The starting design is a 65-residue minibinder with two helices and three strands, which sits mainly by its strands and loops against an N-acetyltransferase domain-containing protein.

Starting design: MDFDTASLIPEEREAVRELAREVERRLGKPPRFRLRGTRVALFANGEMVPYPPDQAKEVQERIRF

Target: MLFQKGQLLVRYVIKNDASIISKWLTNPEVLQYYEGRDNPQSVEKVLAHFIHNPNSNEKRCLVEFDEIPIGYIQMYPVDSEWKALYGYEESQNVWGMDQFIGEPIFWGKGIGTKLVQAAITYIMENLGAEAIAMDPKVNNERAISCYEKCGFKKVKILKKHELHEGKLEDCWMVEYKQL

Co-folded model of the target and the binder:
Amino acid sequence: MLFQKGQLLVRYVIKNDASIISKWLTNPEVLQYYEGRDNPQSVEKVLAHFIHNPNSNEKRCLVEFDEIPIGYIQMYPVDSEWKALYGYEESQNVWGMDQFIGEPIFWGKGIGTKLVQAAITYIMENLGAEAIAMDPKVNNERAISCYEKCGFKKVKILKKHELHEGKLEDCWMVEYKQL
Amino acid sequence: MDFDTASLIPEEREAVRELAREVERRLGKPPRFRLRGTRVALFANGEMVPYPPDQAKEVQERIRF
């Protein structure tokens, strides 16, 4: 267990999670918001991209709600090149995260917001982060609204920052800082 | 490569290598790559372009030199 908040439990992924993650990331309803509908993730891809993690500082995690696997979250220290892009000093302890709820039945119930809030607490308090930075696509209004409700603020537009379904999309850089 | 390609399947590794060769042909110097989650970021000619690793052709079409 990495952390738990109420009904949400976040734990490191294991090899046996590959089938459920592949189920989520071969569902076009999920793919349109995360990987792209042109980029389904077979079990082979999931094992390579999500499960295999030698020498990585990434924390790759499964999200459970009332013991039911519902999604995925990854948390990572922001490296030098992303720090430069975002405008941070090399010495700052800055983390990023990326997450999705893979079961659409759990969408629109505030669960994603609770997950982001719990992850912020963990990253700020347990990892000692000075800031959390994320870069959602500008057109992902639901994700941006969720992050703003959790205390993230828009900082700047990153032009042509993400290739999604054949298009280079602009992204908001959003930031959470402890007051 | 300047990142751990073990997080890529063989087809993706080859796609990244081909993109690297093409960028080097066009710019005269090798690009740099970084991995973060499921995306590879190409650093070349003052630009950074994150992309899914098996979509190197799409990135190549979008790069301007």
């Amino acid at each position: 267990m990495l952390f738990q908040k109420g009904q949400l439990l976040v734990r490191y992924v294991i090899k046996n999670d590959a089938s459920i993650i592949s189920k989520w990331l071969t569902n076009p309803e999920v793919l349109q918001y995360y990987e792209g509908r042109d980029n389904p993730q077979s079990v082979e891809k999931v094992l390579a991209h999500f499960i295999h993690n030698p020498n990585s500082n990434e924390k790759r995690c499964l999200v459970e709600f009332d013991e039911i696997p519902i999604g995925y979250i990854q948390m990572y220290p922001v490296d030098s090149e992303w720090k430069a892009l975002y405008g941070y000093e090399e010495s700052q302890n800055v983390w990023g995260m990326d997450q999705f709820i893979g079961e659409p039945i759990f969408w629109g119930k505030g669960i994603g917001t609770k997950l982001v809030q719990a992850a912020i607490t963990y990253i700020m308090e347990n990892l000692g982060a000075e800031a959390i930075a994320m870069d959602p696509k500008v057109n992902n209004e639901r994700a941006i609204s969720c992050y703003e409700k959790c205390g993230f603020k828009k900082v700047k537009i990153l032009k042509k920052h993400e290739l999604h379904e054949g298009k280079l999309e602009d992204c908001w850089m959003v930031e959470y800082k402890q007051l | 490569m300047d990142f751990d390609t073990a997080s890529l399947i063989p087809e993706e590794r080859e796609a990244v290598r081909e993109l690297a060769r093409e960028v080097e042909r066009r710019l005269g110097k090798p690009p740099r790559f970084r991995l973060r989650g499921t995306r590879v970021a190409l650093f070349a000619n003052g630009e950074m372009v994150p992309y899914p690793p098996d979509q190197a052709k799409e990135v190549q079409e979008r790069i301007r030199f």

All structures and effects on binding here come from computer prediction, not laboratory measurement.

The binder's Arg32 and Arg34 pair with target Glu81, while its Arg36 reaches target Tyr76, Trp82, Tyr86 and Asp135. Its third strand runs beside target His161 and Leu163. Each mutant is made from the parent, meaning the best design so far.

Does Ala44→Leu/Arg62→Leu tend to improve or spoil binding, given that binder Ala44 has no steady target contact and Arg62, in the second helix, touches target Leu168 and hydrogen-bonds to the Gly166 backbone?

It greatly improves predicted binding and becomes the parent. Leu62 lies against target Lys167 and Leu168, a patch that may suit a nonpolar side chain. Leu44 still makes no lasting contact but could help within the binder, so the credit cannot be divided.

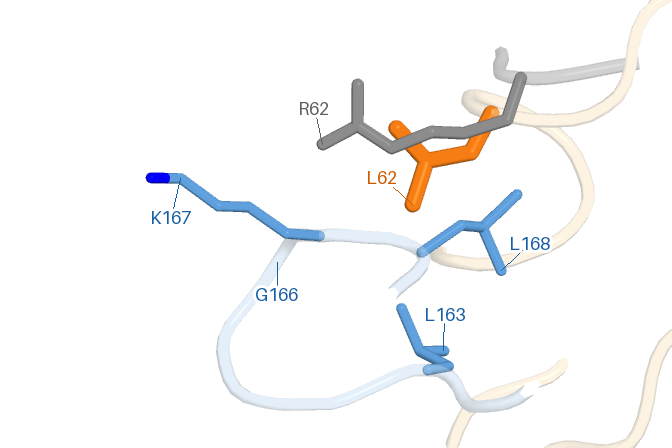
Arg62→Leu beside target Gly166, Lys167 and Leu168, with the old side chain gray, the new one orange and target residues blue. The close-ups each come from a single predicted structure, whose polar contacts are dashed; the description keeps to bonds found in a majority of the models.

Is Pro50→Val/Glu58→Leu an improvement or a regression, when the binder's third-strand Pro50 rests on target His161 and its helical Glu58 only grazes target Leu163?

It is a predicted improvement, and both edits are kept. Val50 touches target Trp82 and His161 and forms backbone hydrogen bonds with His161 and Leu163, while Leu58 settles onto Leu163. Valine has the backbone NH that proline lacks, so better strand pairing plausibly joins better nonpolar packing.

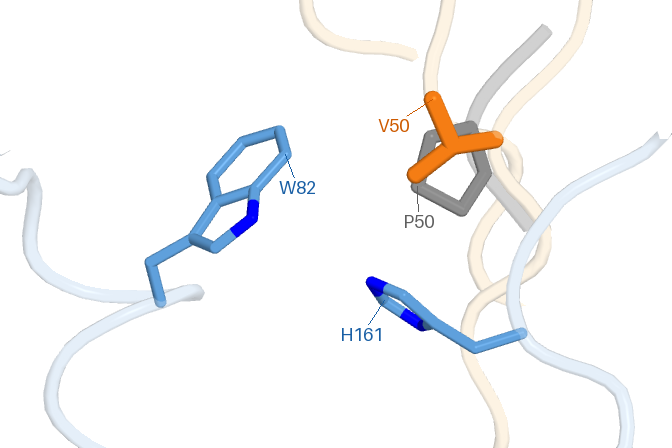
Pro50→Val with target Trp82 and His161.

How does Pro52→Ile/Leu58→Val compare with the parent, whose loop residue Pro52 touches target Asn39 and shares target Leu163 with Leu58?

It probably underperforms, and the parent stays. Ile52 meets target Glu35 and Asn39 but leaves Leu163, which Val58 still touches. Losing proline's rigidity or some cover over Leu163 may be the cost.

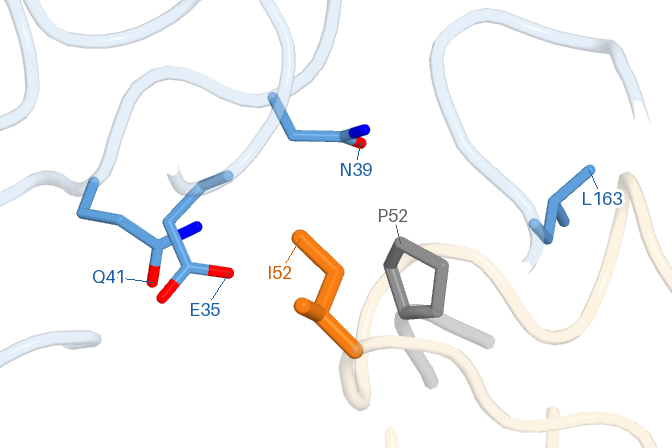
Pro52→Ile among target Glu35, Asn39, Gln41 and Leu163.

Would you expect Phe43→Arg/Asp54→Glu to destabilise the complex, where the binder's second-strand Phe43 leans on target Glu81 and its loop residue Asp54 pairs with target Lys45?

No, the modelled complex is stabilised, making this the new parent. Arg43 forms a salt bridge with target Glu81, bonds to its backbone and touches Leu85. Glu54 keeps target Lys45 and adds hydrogen bonds to Asn39 and Gln41, despite nearing the like-charged Glu35. Longer reach at either position could explain the gain.

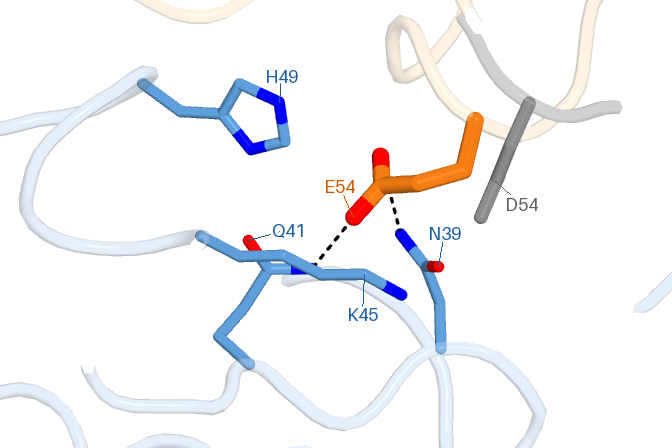
Asp54→Glu with target Asn39, Gln41, Lys45 and His49.

Does Thr38→Ala/Met48→Ala gain or lose affinity, given that the binder's loop residue Thr38 touches target Phe50 and its third-strand Met48 spans target Glu81, Trp82, Leu85 and His161?

It loses predicted affinity and is dropped. Ala38 sits against target Glu35, Gln41, His49 and Phe50, while Ala48 retains only Trp82 and a backbone bond to His161. Binder Arg36 also leaves Trp82. Thinner packing there may matter, but neither edit can be blamed alone.

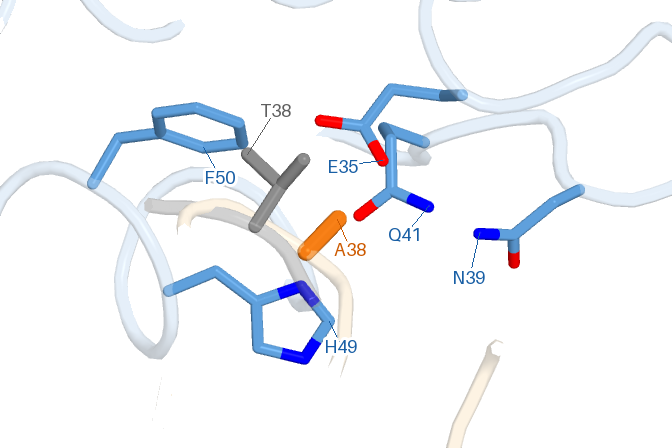
Thr38→Ala near target Glu35, Gln41, His49 and Phe50, with the old binder laid onto the new pose.

Is Tyr51→Trp/Pro53→Asp likely to improve or spoil binding, with binder Tyr51 lying on target Leu163 and Pro53, in the following loop, on target His49?

It is predicted to spoil binding badly, so the parent stands. The mutant cannot be placed reliably on the target, leaving no contacts to interpret. A bulkier ring or a looser, more acidic loop might be responsible.

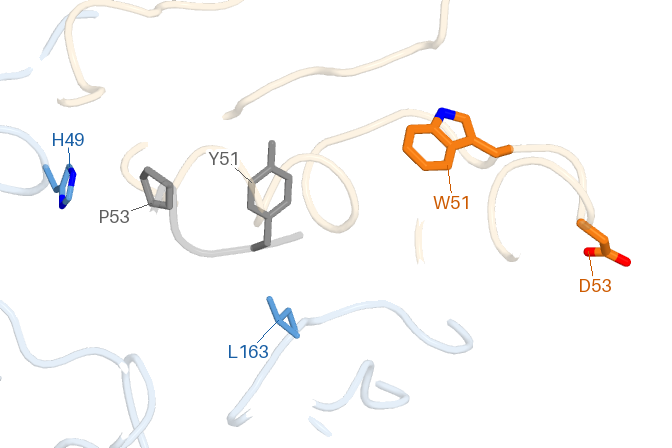
Tyr51→Trp/Pro53→Asp laid onto the parent's pose, beside target His49 and Leu163.

Is Phe3→Ile/Arg43→Phe/Met48→Ala a step forward or back, when binder Phe3 has no steady contact, Arg43 engages target Glu81 and Leu85, and Met48 covers both of those plus Trp82 and His161?

It is a computed step forward, and all three edits carry over. Phe43 spreads across target Glu81, Trp82 and Leu85, Ala48 keeps just its backbone bond to His161, and Ile3 finds no steady partner. The ring may take over the surface that methionine vacates, which would help explain why Ala48 fares differently in this company.

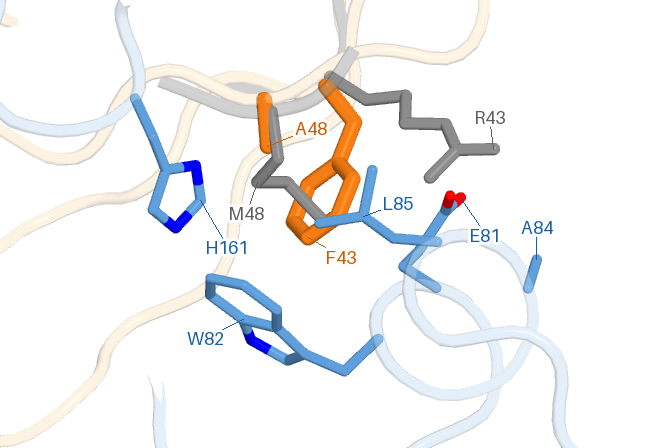
Met48→Ala and Arg43→Phe with target Glu81, Trp82, Leu85 and His161.

How does Gln55→Leu/Val59→Ala fare against the parent, whose loop residue Gln55 hydrogen-bonds to target Asp38 and touches Leu163, a residue that binder Val59 merely brushes?

It probably falls short and is set aside. Leu55 contacts target Asn39 and Leu163, and Ala59 remains marginal. Leucine's side chain cannot hydrogen-bond to Asp38, a plausible source of the loss.

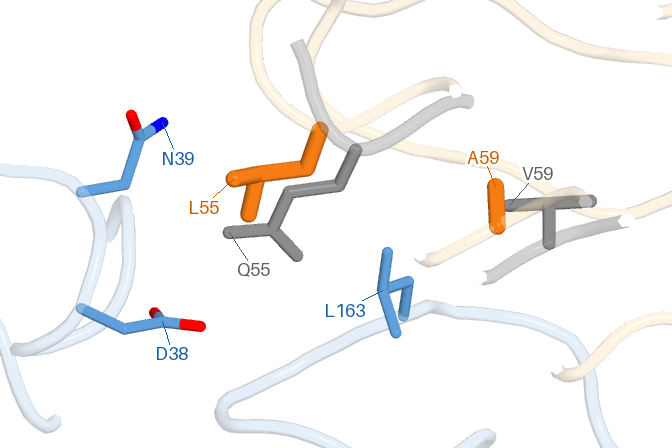
Gln55→Leu/Val59→Ala near target Asp38, Asn39 and Leu163.

Would Arg32→Lys/Leu42→Ile destabilise the complex, given that the binder's first-strand Arg32 pairs with target Glu81 and its second-strand Leu42 has no persistent target contact?

No, predicted stability stays about the same, and the parent is retained. Lys32 preserves the salt bridge and Ile42 stays out of the interface, suggesting that either positive side chain serves at position 32.

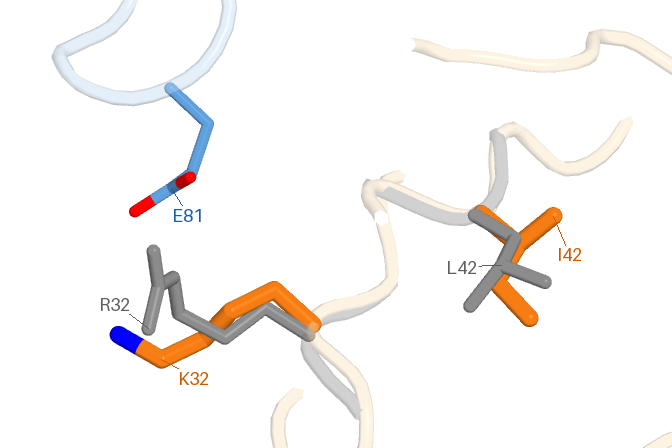
Arg32→Lys/Leu42→Ile with target Glu81.

Does affinity rise or fall with Phe43→Leu/Leu62→Phe, where binder Phe43 covers target Glu81, Trp82 and Leu85, and Leu62 meets target Leu168?

Computed affinity falls, and neither edit is kept. Leu43 reaches only Glu81, while the larger Phe62 finds nothing beyond Leu168. The lost ring contact with Trp82 and Leu85 seems the likeliest cause, though it is not isolated.

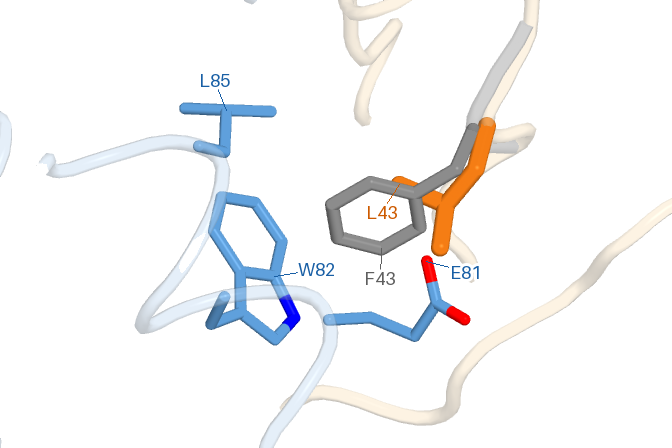
Phe43→Leu with target Glu81, Trp82 and Leu85.

Does Val50→His/Pro52→Ser tend to help or harm binding, with binder Val50 against target Trp82 and His161, and Pro52 against target Asn39 and Leu163?

It harms predicted binding and is discarded. His50 preserves the strand pairing and Trp82 contact but shifts its packing from target His161 to Glu162. Ser52 hydrogen-bonds to Asn39 and gives up Leu163. These polar replacements apparently do not repay the lost nonpolar fit.

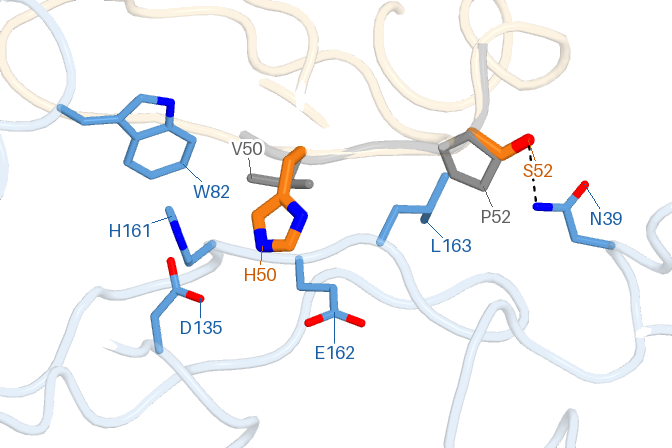
Val50→His/Pro52→Ser among target Asn39, Trp82, His161, Glu162 and Leu163.

Is Arg34→Val/Gly37→Leu an improvement or a regression, when the binder's first-strand Arg34 pairs with target Asp79 and Glu81, and its loop residue Gly37 bonds through its backbone to target Glu58?

It is a predicted regression, leaving the parent in place. Val34 touches Glu81 but loses both salt bridges. Leu37 reaches target Phe50, Arg60, Tyr72 and Gln74 without the backbone bond. The added packing seems not to offset the missing polar links.

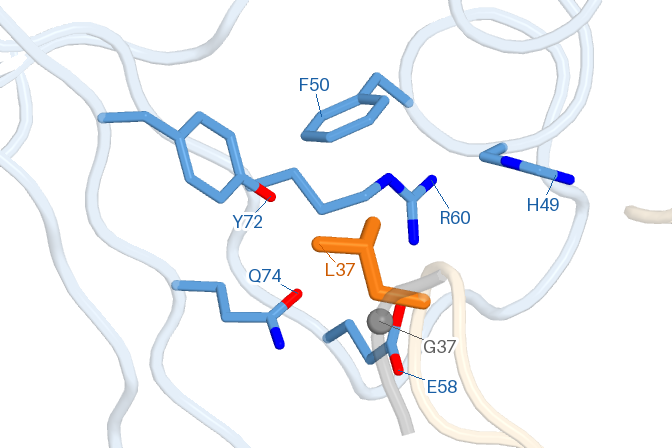
Gly37→Leu with target Phe50, Glu58, Arg60, Tyr72 and Gln74.

How does Arg34→Asn/Gly37→Met/Glu54→Arg measure up to the parent, where Arg34 holds target Asp79 and Glu81, Gly37 bonds to target Glu58, and Glu54 pairs with target Lys45?

It probably underperforms by a wide margin and is dropped. Asn34 hydrogen-bonds to target Asp79 and Trp82, and Met37 trades its backbone bond for target Tyr34, Phe50, Tyr72 and Gln74. Arg54 puts a positive charge beside Lys45, so repulsion may compound the loss of salt bridges.

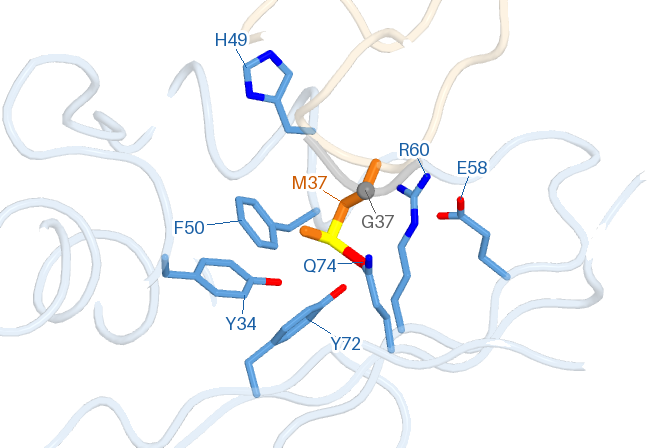
Gly37→Met with target Tyr34, Phe50, Glu58, Tyr72 and Gln74.

Would you expect Ile9→Phe/Ala48→Leu to destabilise the complex, given that the binder's loop residue Ile9 rests on target Glu44 and Lys45, and its Ala48 makes a backbone bond to target His161?

Yes, the modelled complex is strongly destabilised, and the parent stays. Phe9 adds the target's Ala48 and His49, and Leu48 adds packing against target Trp82, Leu85 and His161. Those gains do not explain the result. The bulk may shift the binder, since its Glu12 loses packing with target His49 and its Thr38 loses a bond to target Glu35.

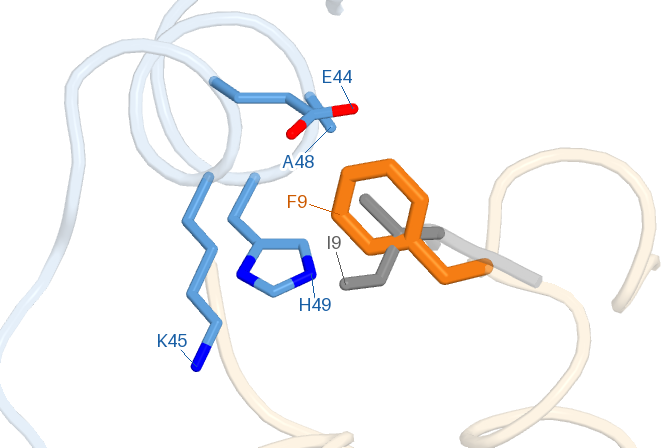
Ile9→Phe with target Glu44, Lys45, Ala48 and His49.

Does Phe43→His/Leu58→Phe gain or lose affinity, with binder Phe43 lying across target Glu81, Trp82 and Leu85, and Leu58 on target Leu163?

It loses a great deal of predicted affinity and is not kept. His43 retains Glu81 and Trp82 but misses Leu85, and Phe58 hardly meets Leu163. Two nonpolar contacts appear to weaken together.

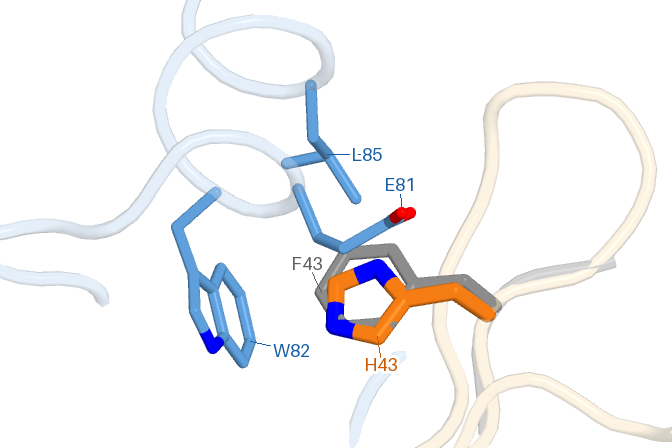
Phe43→His with target Glu81, Trp82 and Leu85.

The best design overall carries Phe3→Ile/Ala44→Leu/Met48→Ala/Pro50→Val/Asp54→Glu/Glu58→Leu/Arg62→Leu. Its interface is confidently modelled, and it is predicted to bind far better than the start.

Final design: MDIDTASLIPEEREAVRELAREVERRLGKPPRFRLRGTRVALFLNGEAVVYPPEQAKLVQELIRF

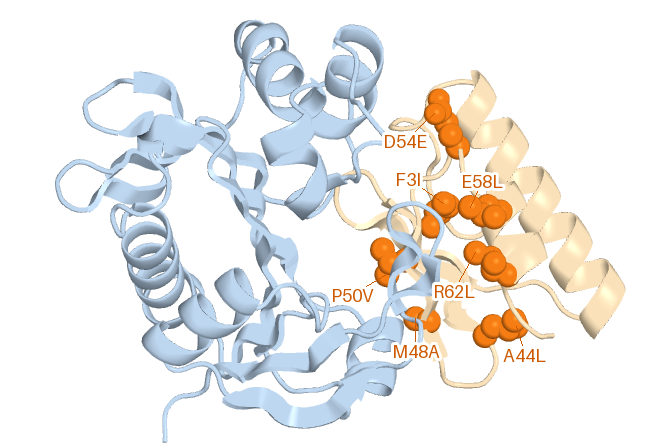
The whole final complex, with the target pale blue, the binder pale orange and side chains that differ from the start as orange spheres.

The predictions favor a binder that pairs its third strand with target His161 and Leu163 and surrounds that pairing with well-fitted nonpolar groups. Binder Val50 and Phe43 serve the patch around target Trp82, with a small alanine at 48. Binder Tyr51, Pro52 and Leu58 gather on target Leu163, and Leu62 covers target Leu168.

They also favor matched polar partners: positive side chains at binder 32 and 34 for target Glu81 and Asp79, an acid at 54 for target Lys45, glutamine at 55 for target Asp38, and glycine at 37 beside target Glu58. Binder Arg36 and Arg39 pair with target Asp135 and Glu162, though neither is varied.

Because the edits come in groups, the cautions are inferences: avoid extra bulk at binder 9, 37, 51 and 58, leucine or histidine at 43, a positive charge at 54, and the loss of Arg34 or the prolines at 52 and 53. Added contacts alone do not ensure better predicted binding.